The target is a toxin of the RelE/ParE family, from a bacterial type II toxin-antitoxin system, in which a partner antitoxin normally holds the toxin in check. The binder is a 92-residue minibinder built largely of helices. Structures and binding outcomes alike were computed, not measured, and any of them could be mistaken.

Target sequence: MFFYKTPAGNEPVRNWLKVLPPEEKKSIGEDIKAVEMSWPIGLPLVRKMDAELWEVRTDLPNKISRVVFTVWKGFMVLLHGIMKKSQKTPQEDLELAKKRRNAVRRGGATDEE

Starting binder: NKKLKKLAKEIKIVFDKIEELYNKGKTESKEFKKLLEKFAKLSRKFGKELGDENLDWFYKNYEKNPFFYPSEESLKILIHIFEKLKKLAKSQ

In silico complex, binder last:
């Protein structure tokens, strides 16, 4: 398992996890690790979002965490963390995750710092 | 692929044994823990043999595989498997 790195070397998902309440960080981390232990068998925790794009869903009190990932050379690469109340999947979060997926799987770089 | 079919059969056997112990309430036994570890190991081996390029196909077609689009009963077992795998993740 890897964290996606921006061209500047920042790791958005690692940084996102660091600012979460400890209980939420722990629950999310445990779910991601459980998925990694049994990948590609990831139901019910994993949902497919798009080509080469999946998410780990973690139930939290009154909200759902979503950690979007792709797979590269058999490794999970964590792309984007989402904490939303709305059932509406924000198009901006999906497009960001697709850009990062493309950078990991197909080469190139994002314009992120 | 002949290796993928063999691995899928091995995973099914392990899953059936997990289900048997689950139905008997024997989820805290050493045997159950060993079966969980074997399930995880076989699943990872299946993923390595499948390859990254076939993951989209795998998830698109998982309805046709009882492990990956399970009945209501099998889904309950999968939920329990993941709850126990989370406990194993903590111990590591």
């Amino acid at each position: 398992m890897f964290f996606y790195k921006t061209p500047a070397g920042n790791e958005p998902v690692r940084n996102w996890l660091k600012v979460l309440p400890p209980e939420e960080k722990k629950s999310i981390g445990e779910d991601i690790k459980a998925v990694e232990m049994s990948w590609p068998i990831g139901l019910p925790l994993v949902r497919k979002m798009d080509a080469e794009l999946w998410e780990v869903r973690t139930d939290l009190p009154n909200k759902i965490s979503r950690v979007v990932f792709t797979v590269w050379k058999g490794f999970m690469v964590l792309l984007h963390g989402i904490m939303k109340k709305s059932q509406k999947t924000p198009q901006e979060d999906l497009e960001l995750a697709k850009k990062r997926r493309n950078a990991v799987r197909r080469g190139g770089a994002t314009d992120e710092e | 692929n002949k290796k993928l079919k063999k691995l899928a059969k091995e995973i099914k056997i392990v899953f059936d044994k997990i289900e048997e112990l689950y139905n008997k309430g024997k989820t805290e036994s050493k045997e159950f823990k060993k079966l969980l570890e074997k399930f995880a190991k076989l699943s990872r081996k299946f993923g390595k043999e499948l390859g990254d390029e076939n993951l989209d196909w795998f998830y698109k077609n998982y309805e046709k595989n009882p492990f990956f689009y399970p009945s209501e009963e099998s889904l309950k077992i999968l939920i329990h498997i993941f709850e126990k795998l989370k406990k194993l993740a903590k111990s590591q």

The site on the target joined a helix (Glu30 to Ser38), a greasy loop (Trp39 to Leu45) and neighboring strands carrying Val46, Lys48 and Trp54. It therefore offered nonpolar surface bordered by charge. In the starting model, the binder's third helix supplied Leu55, Asp56 and Tyr59 at the center, while its second and fourth helices gripped the target's helix and loop.

**Round 1: F39Y + F58W + K86Y**

On the binder, Phe39 packed on target Ile41, Phe58 on Pro40, and Lys86 on Glu30, with a salt bridge to Asp31. From what the model says, F39Y + F58W + K86Y likely diminishes binding, and by a large margin. The parent stayed unchanged. No reliable pose came with the mutant, so its new contacts are unknown. Tyrosine cannot replace lysine's positive charge beside Asp31, which may have contributed.

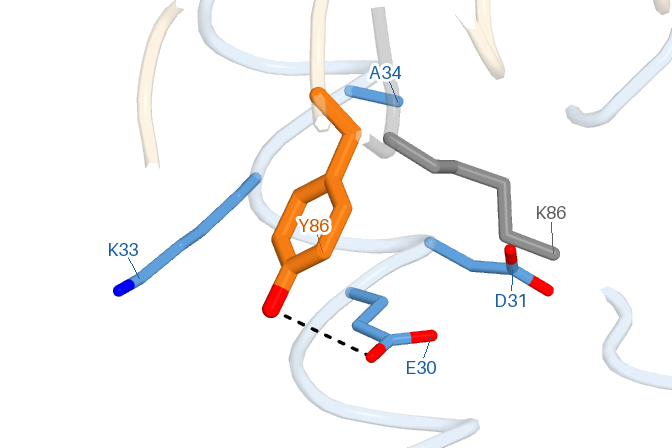
Close-up of K86Y, with the old lysine in gray, the new tyrosine in orange and target residues Glu30, Asp31, Lys33 and Ala34 in blue. Throughout, dashed lines are the polar contacts of just the one model drawn; only those that persist from model to model count as bonds in the text.

**Round 2: G47R + F68I**

Gly47, on the binder's second helix, only grazed target Pro40; Phe68, in a loop, packed on Ile41. Mutant G47R + F68I; the predicted target binding diminished greatly, and the parent was kept. The mutant's pose was too uncertain to read contacts from. Arginine is far larger than glycine, so crowding near Pro40 is a plausible cause, though F68I may have shared in the loss.

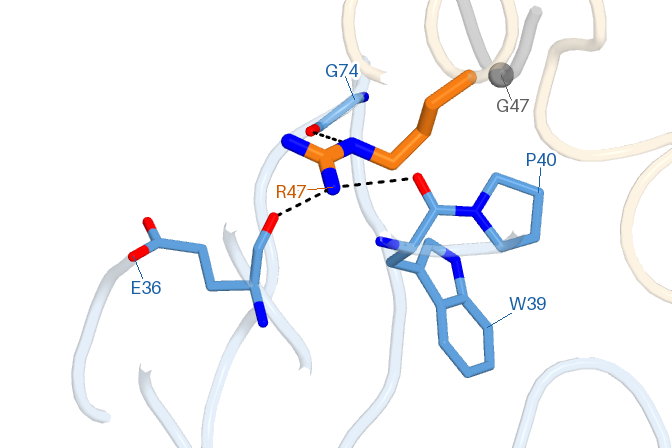
Close-up of G47R with target residues Glu36, Trp39, Pro40 and Gly74.

**Round 3: F68W + L85F**

Phe68 again began against target Ile41. Leu85, on the binder's fourth helix, lay lightly against Ala34, Met37 and Ser38. Were the binder to take on F68W + L85F, the predicted result would be a loss of binding, so the parent did not change. Without a dependable pose, the contacts cannot explain why. Both new side chains were bulkier, and either may have fitted poorly.

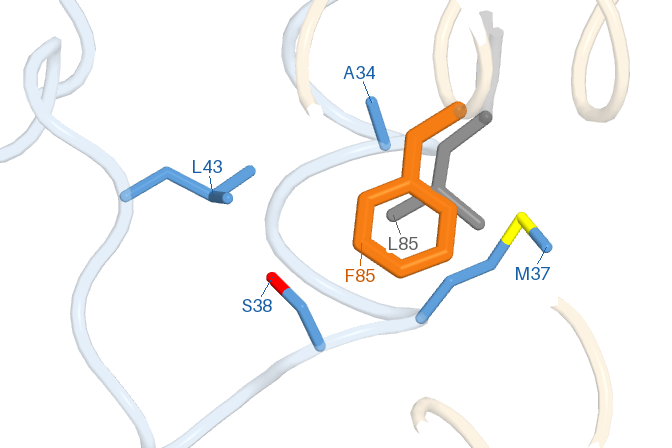
Close-up of L85F with target residues Ala34, Met37, Ser38 and Leu43.

**Round 4: F46A + L78F**

Phe46 brushed target Pro40 from the second helix, and Leu78 lay near Ile41, Leu43 and Pro44 from the fourth. The F46A + L78F variant of the binder loses affinity, by a wide predicted margin, and was set aside. Its contacts could not be modelled with confidence. One mutation removed nonpolar bulk and the other added it, so the round cannot say which mattered.

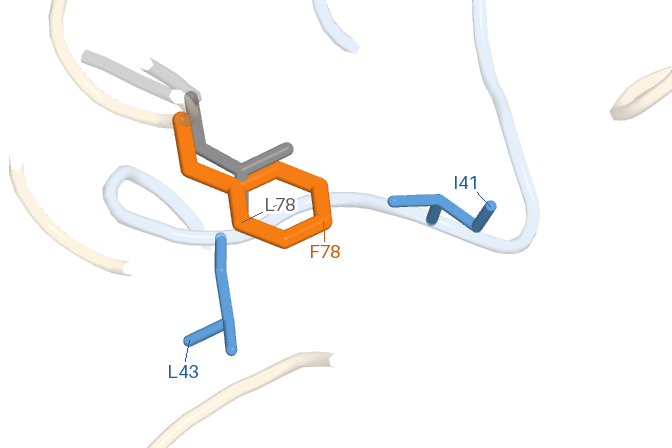
Close-up of L78F with target residues Ile41 and Leu43.

**Round 5: L85A + A89K**

Leu85 had its light contacts with target Ala34, Met37 and Ser38, while Ala89, one turn along the same helix, packed on Lys33. From what the model says, L85A + A89K likely diminishes binding; the parent remained in place. The mutant gave no trustworthy pose. Alanine offers less nonpolar surface than leucine, and a lysine at 89 would bring positive charge toward Lys33, so either change could have hurt.

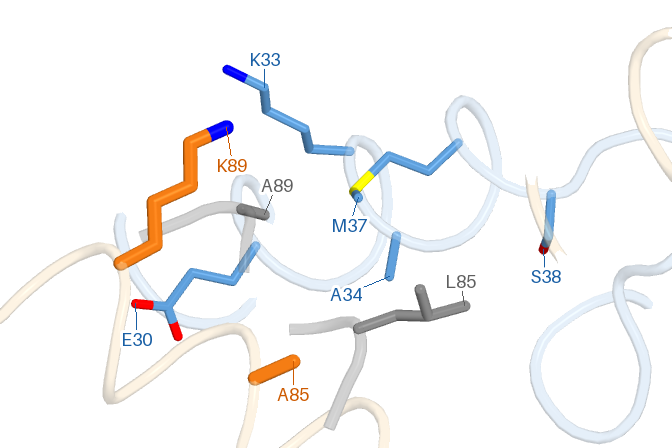
Close-up of L85A + A89K, laid onto the earlier design's pose, with target residues Glu30, Lys33, Ala34, Met37 and Ser38.

**Round 6: S43G + R44K**

On the second helix, Ser43 hydrogen-bonded to the backbone of target Ser38 and packed on Ser38 and Ile41. Arg44 hydrogen-bonded to the backbone of Met37 and packed on its side chain. Mutant S43G + R44K; the predicted target binding diminished, and the parent held. The new contacts were unresolved. Glycine has no side chain with which to keep the bond made by Ser43, a likely part of the loss.

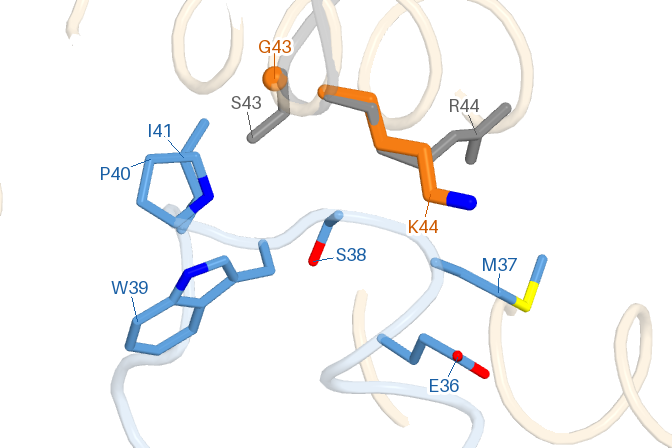
Close-up of S43G + R44K with target residues Glu36, Met37, Ser38, Trp39, Pro40 and Ile41.

**Round 7: F58Y + Y59W**

Phe58 packed on target Pro40. Tyr59 packed on Trp39, Val46, Lys48 and Trp54 and hydrogen-bonded to the backbone of Pro40 and Gly42. Were the binder to take on F58Y + Y59W, the predicted result would be an improvement in binding, and this variant became the parent. Tyr58 stayed on Pro40. Trp59 kept the bond to Pro40, gave up the one to Gly42, and added packing on Gly42 and Leu43; elsewhere, Phe68 lost Ile41. Tryptophan's larger aromatic surface probably suited this greasy pocket.

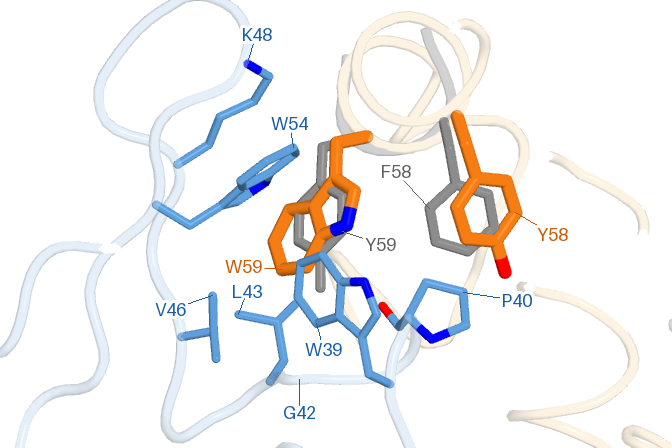
Close-up of F58Y + Y59W with target residues Trp39, Pro40, Gly42, Leu43, Val46, Lys48 and Trp54.

**Round 8: A40S + Y62L + I79E**

In the new parent, Ala40 skimmed target Met37 and Ser38, Tyr62 had no steady contact, and Ile79 packed on Pro44. The A40S + Y62L + I79E variant of the binder gains affinity, according to the prediction, and it replaced the parent. Ser40 now hydrogen-bonded to the backbone of Met37, a bond alanine's side chain could not make and a likely benefit. Leu62 just reached Leu43, Glu79 stayed on Pro44, and Pro70 gained packing on Leu43.

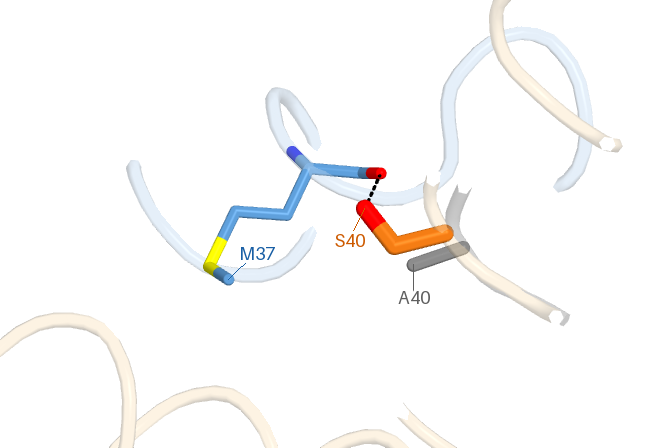
Close-up of A40S with target residue Met37.

**Round 9: N23K + F82I**

Asn23 had no steady contact with the target. Phe82, on the fourth helix, packed on Ala34, Val35, Ser38, Gly42, Pro44 and Leu45. From what the model says, N23K + F82I likely diminishes binding, so the parent was retained. Lys23 still met nothing steadily, while Ile82 packed only on Leu45. The smaller side chain probably left much of that surface uncovered.

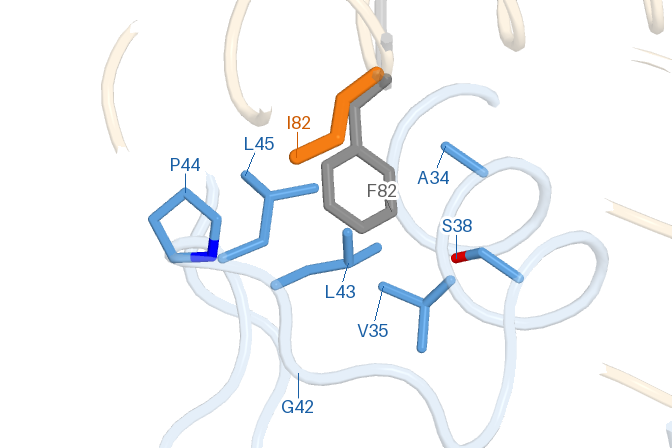
Close-up of F82I with target residues Ala34, Val35, Ser38, Gly42, Leu43, Pro44 and Leu45.

**Round 10: D52M + W59I + K90H**

Asp52 hydrogen-bonded to the backbone of target Lys73 and Gly74 and packed on Lys73. Trp59 held its broad aromatic contacts, and Lys90 packed on Glu30 and formed a salt bridge with it, despite lying near Lys26. Mutant D52M + W59I + K90H; the predicted target binding diminished severely, and the parent stood. No firm pose was available. Isoleucine lacks tryptophan's aromatic surface, one probable cause among three mutations.

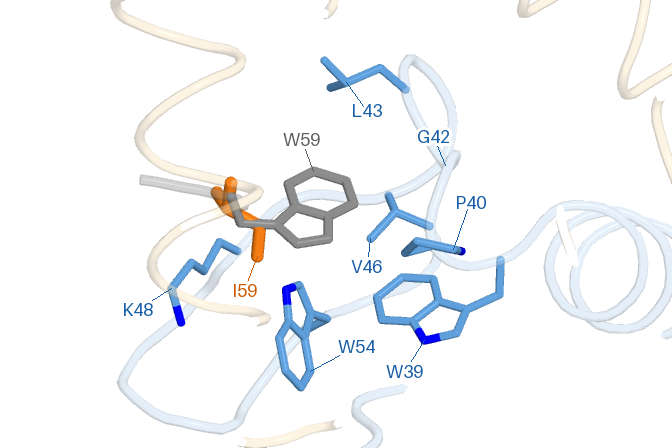
Close-up of W59I, laid onto the earlier design's pose, with target residues Trp39, Pro40, Gly42, Leu43, Val46, Lys48 and Trp54.

**Round 11: E10Q + S74A**

Neither Glu10, on the first helix, nor Ser74, on the fourth, had a steady contact with the target. Were the binder to take on E10Q + S74A, the predicted result would be an improvement in binding, and the pair was carried forward. Gln10 and Ala74 also touched nothing steadily, so the contacts do not explain the gain.

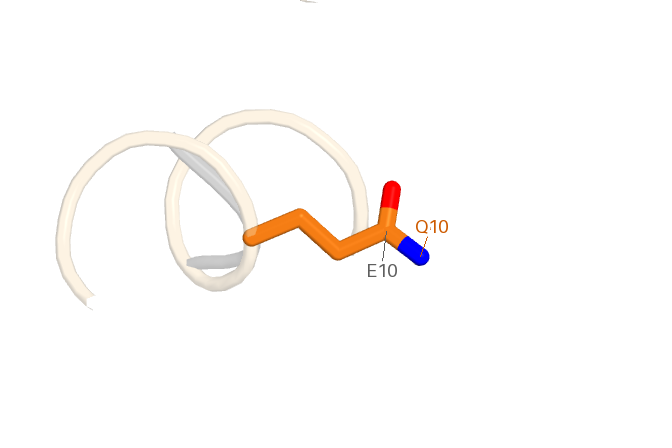
Close-up of E10Q, with no target residue near enough to be drawn.

**Round 12: I11R + L85E + A89K**

Ile11 lightly met target Ile41, Leu85 packed on Met37, and Ala89 packed on Lys33. The I11R + L85E + A89K variant of the binder loses affinity, with a large predicted drop, and the parent was left as it was. The mutant's contacts could not be placed reliably. Two of the mutations put charge where nonpolar side chains had met nonpolar ones, a likely handicap, though the three effects cannot be separated.

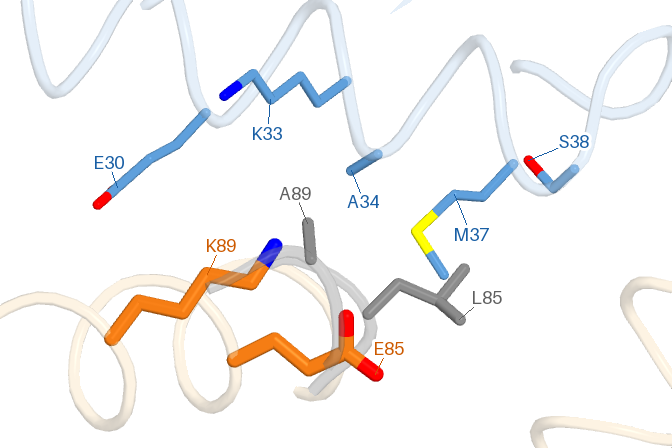
Close-up of L85E + A89K, laid onto the earlier design's pose, with target residues Glu30, Lys33, Ala34, Met37 and Ser38.

**Round 13: K60D + F82M**

Lys60, on the third helix, came near target Lys48, and Phe82 covered Ala34, Val35, Ser38, Gly42, Pro44 and Leu45. From what the model says, K60D + F82M likely enhances binding, and the variant became the parent. Asp60 formed a salt bridge with Lys48, so replacing like charge with opposite charge probably helped. Met82 packed on Ala34, Ile41, Gly42 and Leu45, and the side chain of Glu63 gained a hydrogen bond to the backbone of Lys48.

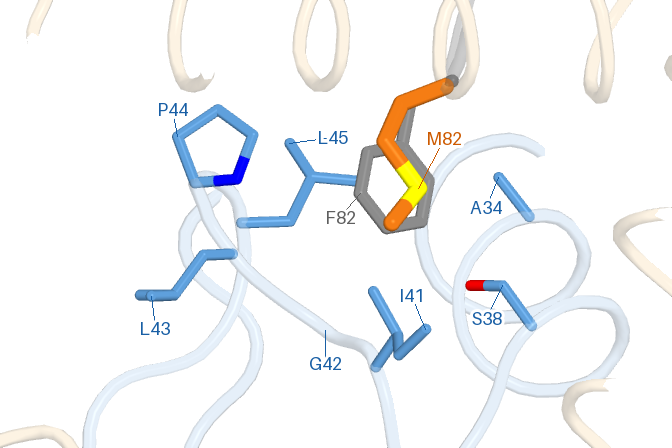
Close-up of F82M with target residues Ala34, Ser38, Ile41, Gly42, Leu43, Pro44 and Leu45.

**Round 14: D52W + Y69I + A89Y**

Asp52 packed on target Trp72 and Lys73 and hydrogen-bonded to the backbone of Lys73 and Gly74; Tyr69 packed on Leu43, and Ala89 on Lys33. Mutant D52W + Y69I + A89Y; the predicted target binding diminished, and the parent was not replaced. Trp52 packed on Trp39, Lys73 and Gly74 but lost both hydrogen bonds. Ile69 had no steady contact. Tyr89 moved to Met37, where Leu85 and Leu88 no longer packed, although Ser43 gained Ile41. The lost polar contacts at 52 may account for part of the drop.

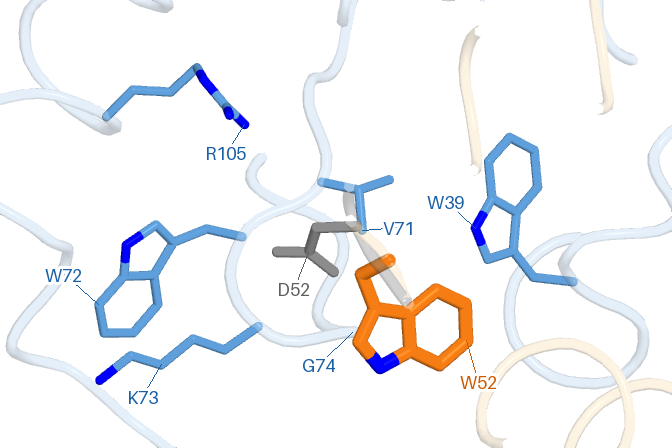
Close-up of D52W with target residues Trp39, Val71, Trp72, Lys73, Gly74 and Arg105.

**Round 15: L85Q + K86S**

Leu85 packed on target Ala34 and Met37, and Lys86 on Glu30 and Asp31, with a salt bridge to Asp31. Were the binder to take on L85Q + K86S, the predicted result would be a severe loss of binding, and the parent was kept. Neither new residue held a steady contact, and the whole pose shifted. Arg44 lost Met37, Asp52 lost Lys73, and Trp59 lost its hydrogen bond, while Phe39 gained Ser38. Losing a nonpolar anchor and a charged one together probably loosened this edge.

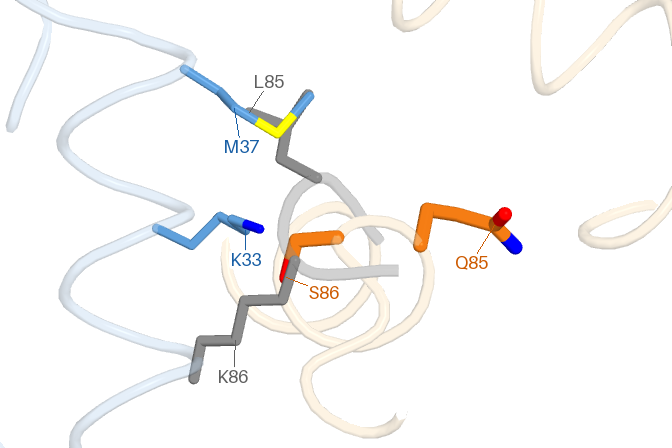
Close-up of L85Q + K86S, with the old binder laid onto the new pose, and target residues Lys33 and Met37.

**Round 16: F46L + Y69H + A89Q**

Phe46 packed on target Pro40, Tyr69 on Leu43, and Ala89 on Lys33. The F46L + Y69H + A89Q variant of the binder loses affinity, the model predicts, and the parent went unaltered. Leu46 kept Pro40, and Gln89 touched both Lys33 and Met37, but His69 had no steady contact. Ile11 gained Ile41 and Leu55 gained Pro40; Trp59 lost Gly42, Met82 lost Ile41, and Glu63 lost its bond to Lys48. The lost contact at Leu43 may have contributed.

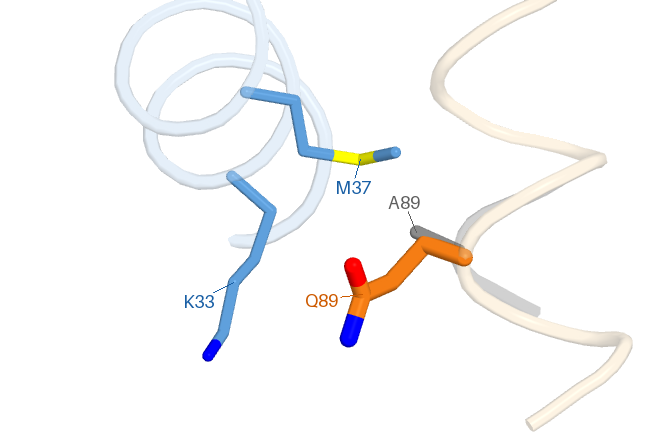
Close-up of A89Q with target residues Lys33 and Met37.

**The final design**

The best design overall was the parent formed by K60D + F82M, which also carried the mutations kept from earlier rounds. Its predicted binding was far better than the starting binder's.

Final binder: NKKLKKLAKQIKIVFDKIEELYNKGKTESKEFKKLLEKFSKLSRKFGKELGDENLDWYWDNLEKNPFFYPSEEALKILEHIMEKLKKLAKSQ

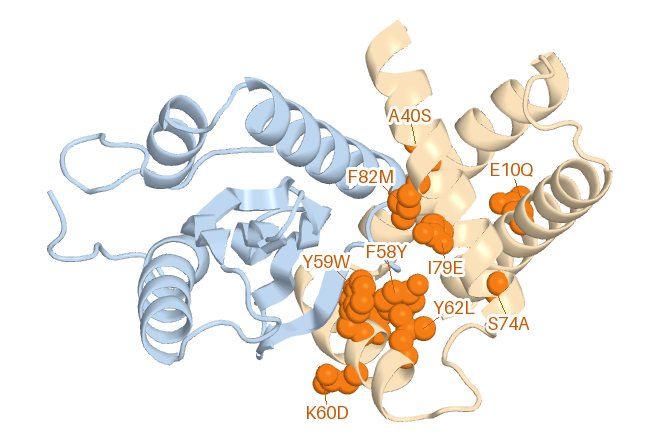
The whole final complex, with the target in pale blue, the binder in pale orange, and side chains that differ from the start shown as orange spheres.

**What this target wants from a binder**

The predictions favor a broad aromatic residue at binder position 59, against target Trp39, Val46 and Trp54: tryptophan came with a gain, and isoleucine with a large loss, each alongside other mutations. Nearby, acids suit the polar rim. Asp60 can pair with Lys48, and Asp52 reaches the backbone of Lys73 and Gly74; both replacements tried at 52 accompanied losses. Asp56 also pairs with Lys48, but was never varied.

Along the target's helix, Ser40, Ser43 and Arg44 offer hydrogen bonds to its backbone. Leucine looks best at 85, since phenylalanine, alanine, glutamate and glutamine all came with losses. Lysine at 86 suits Asp31, and small alanine at 89 outlasted lysine, tyrosine and glutamine. At 82, methionine arrived with a gain and isoleucine with a loss, so a long, flexible nonpolar side chain seems favorable. Tyrosine at 69 is worth keeping over Leu43.

The predictions advise against trimming the aromatic center, putting polar or charged groups at 85, or removing the positive charge at 86. Most mutations were tested in combination, so these remain preferences to test, not settled rules. The gain from E10Q + S74A is also a reminder that visible contacts do not explain everything.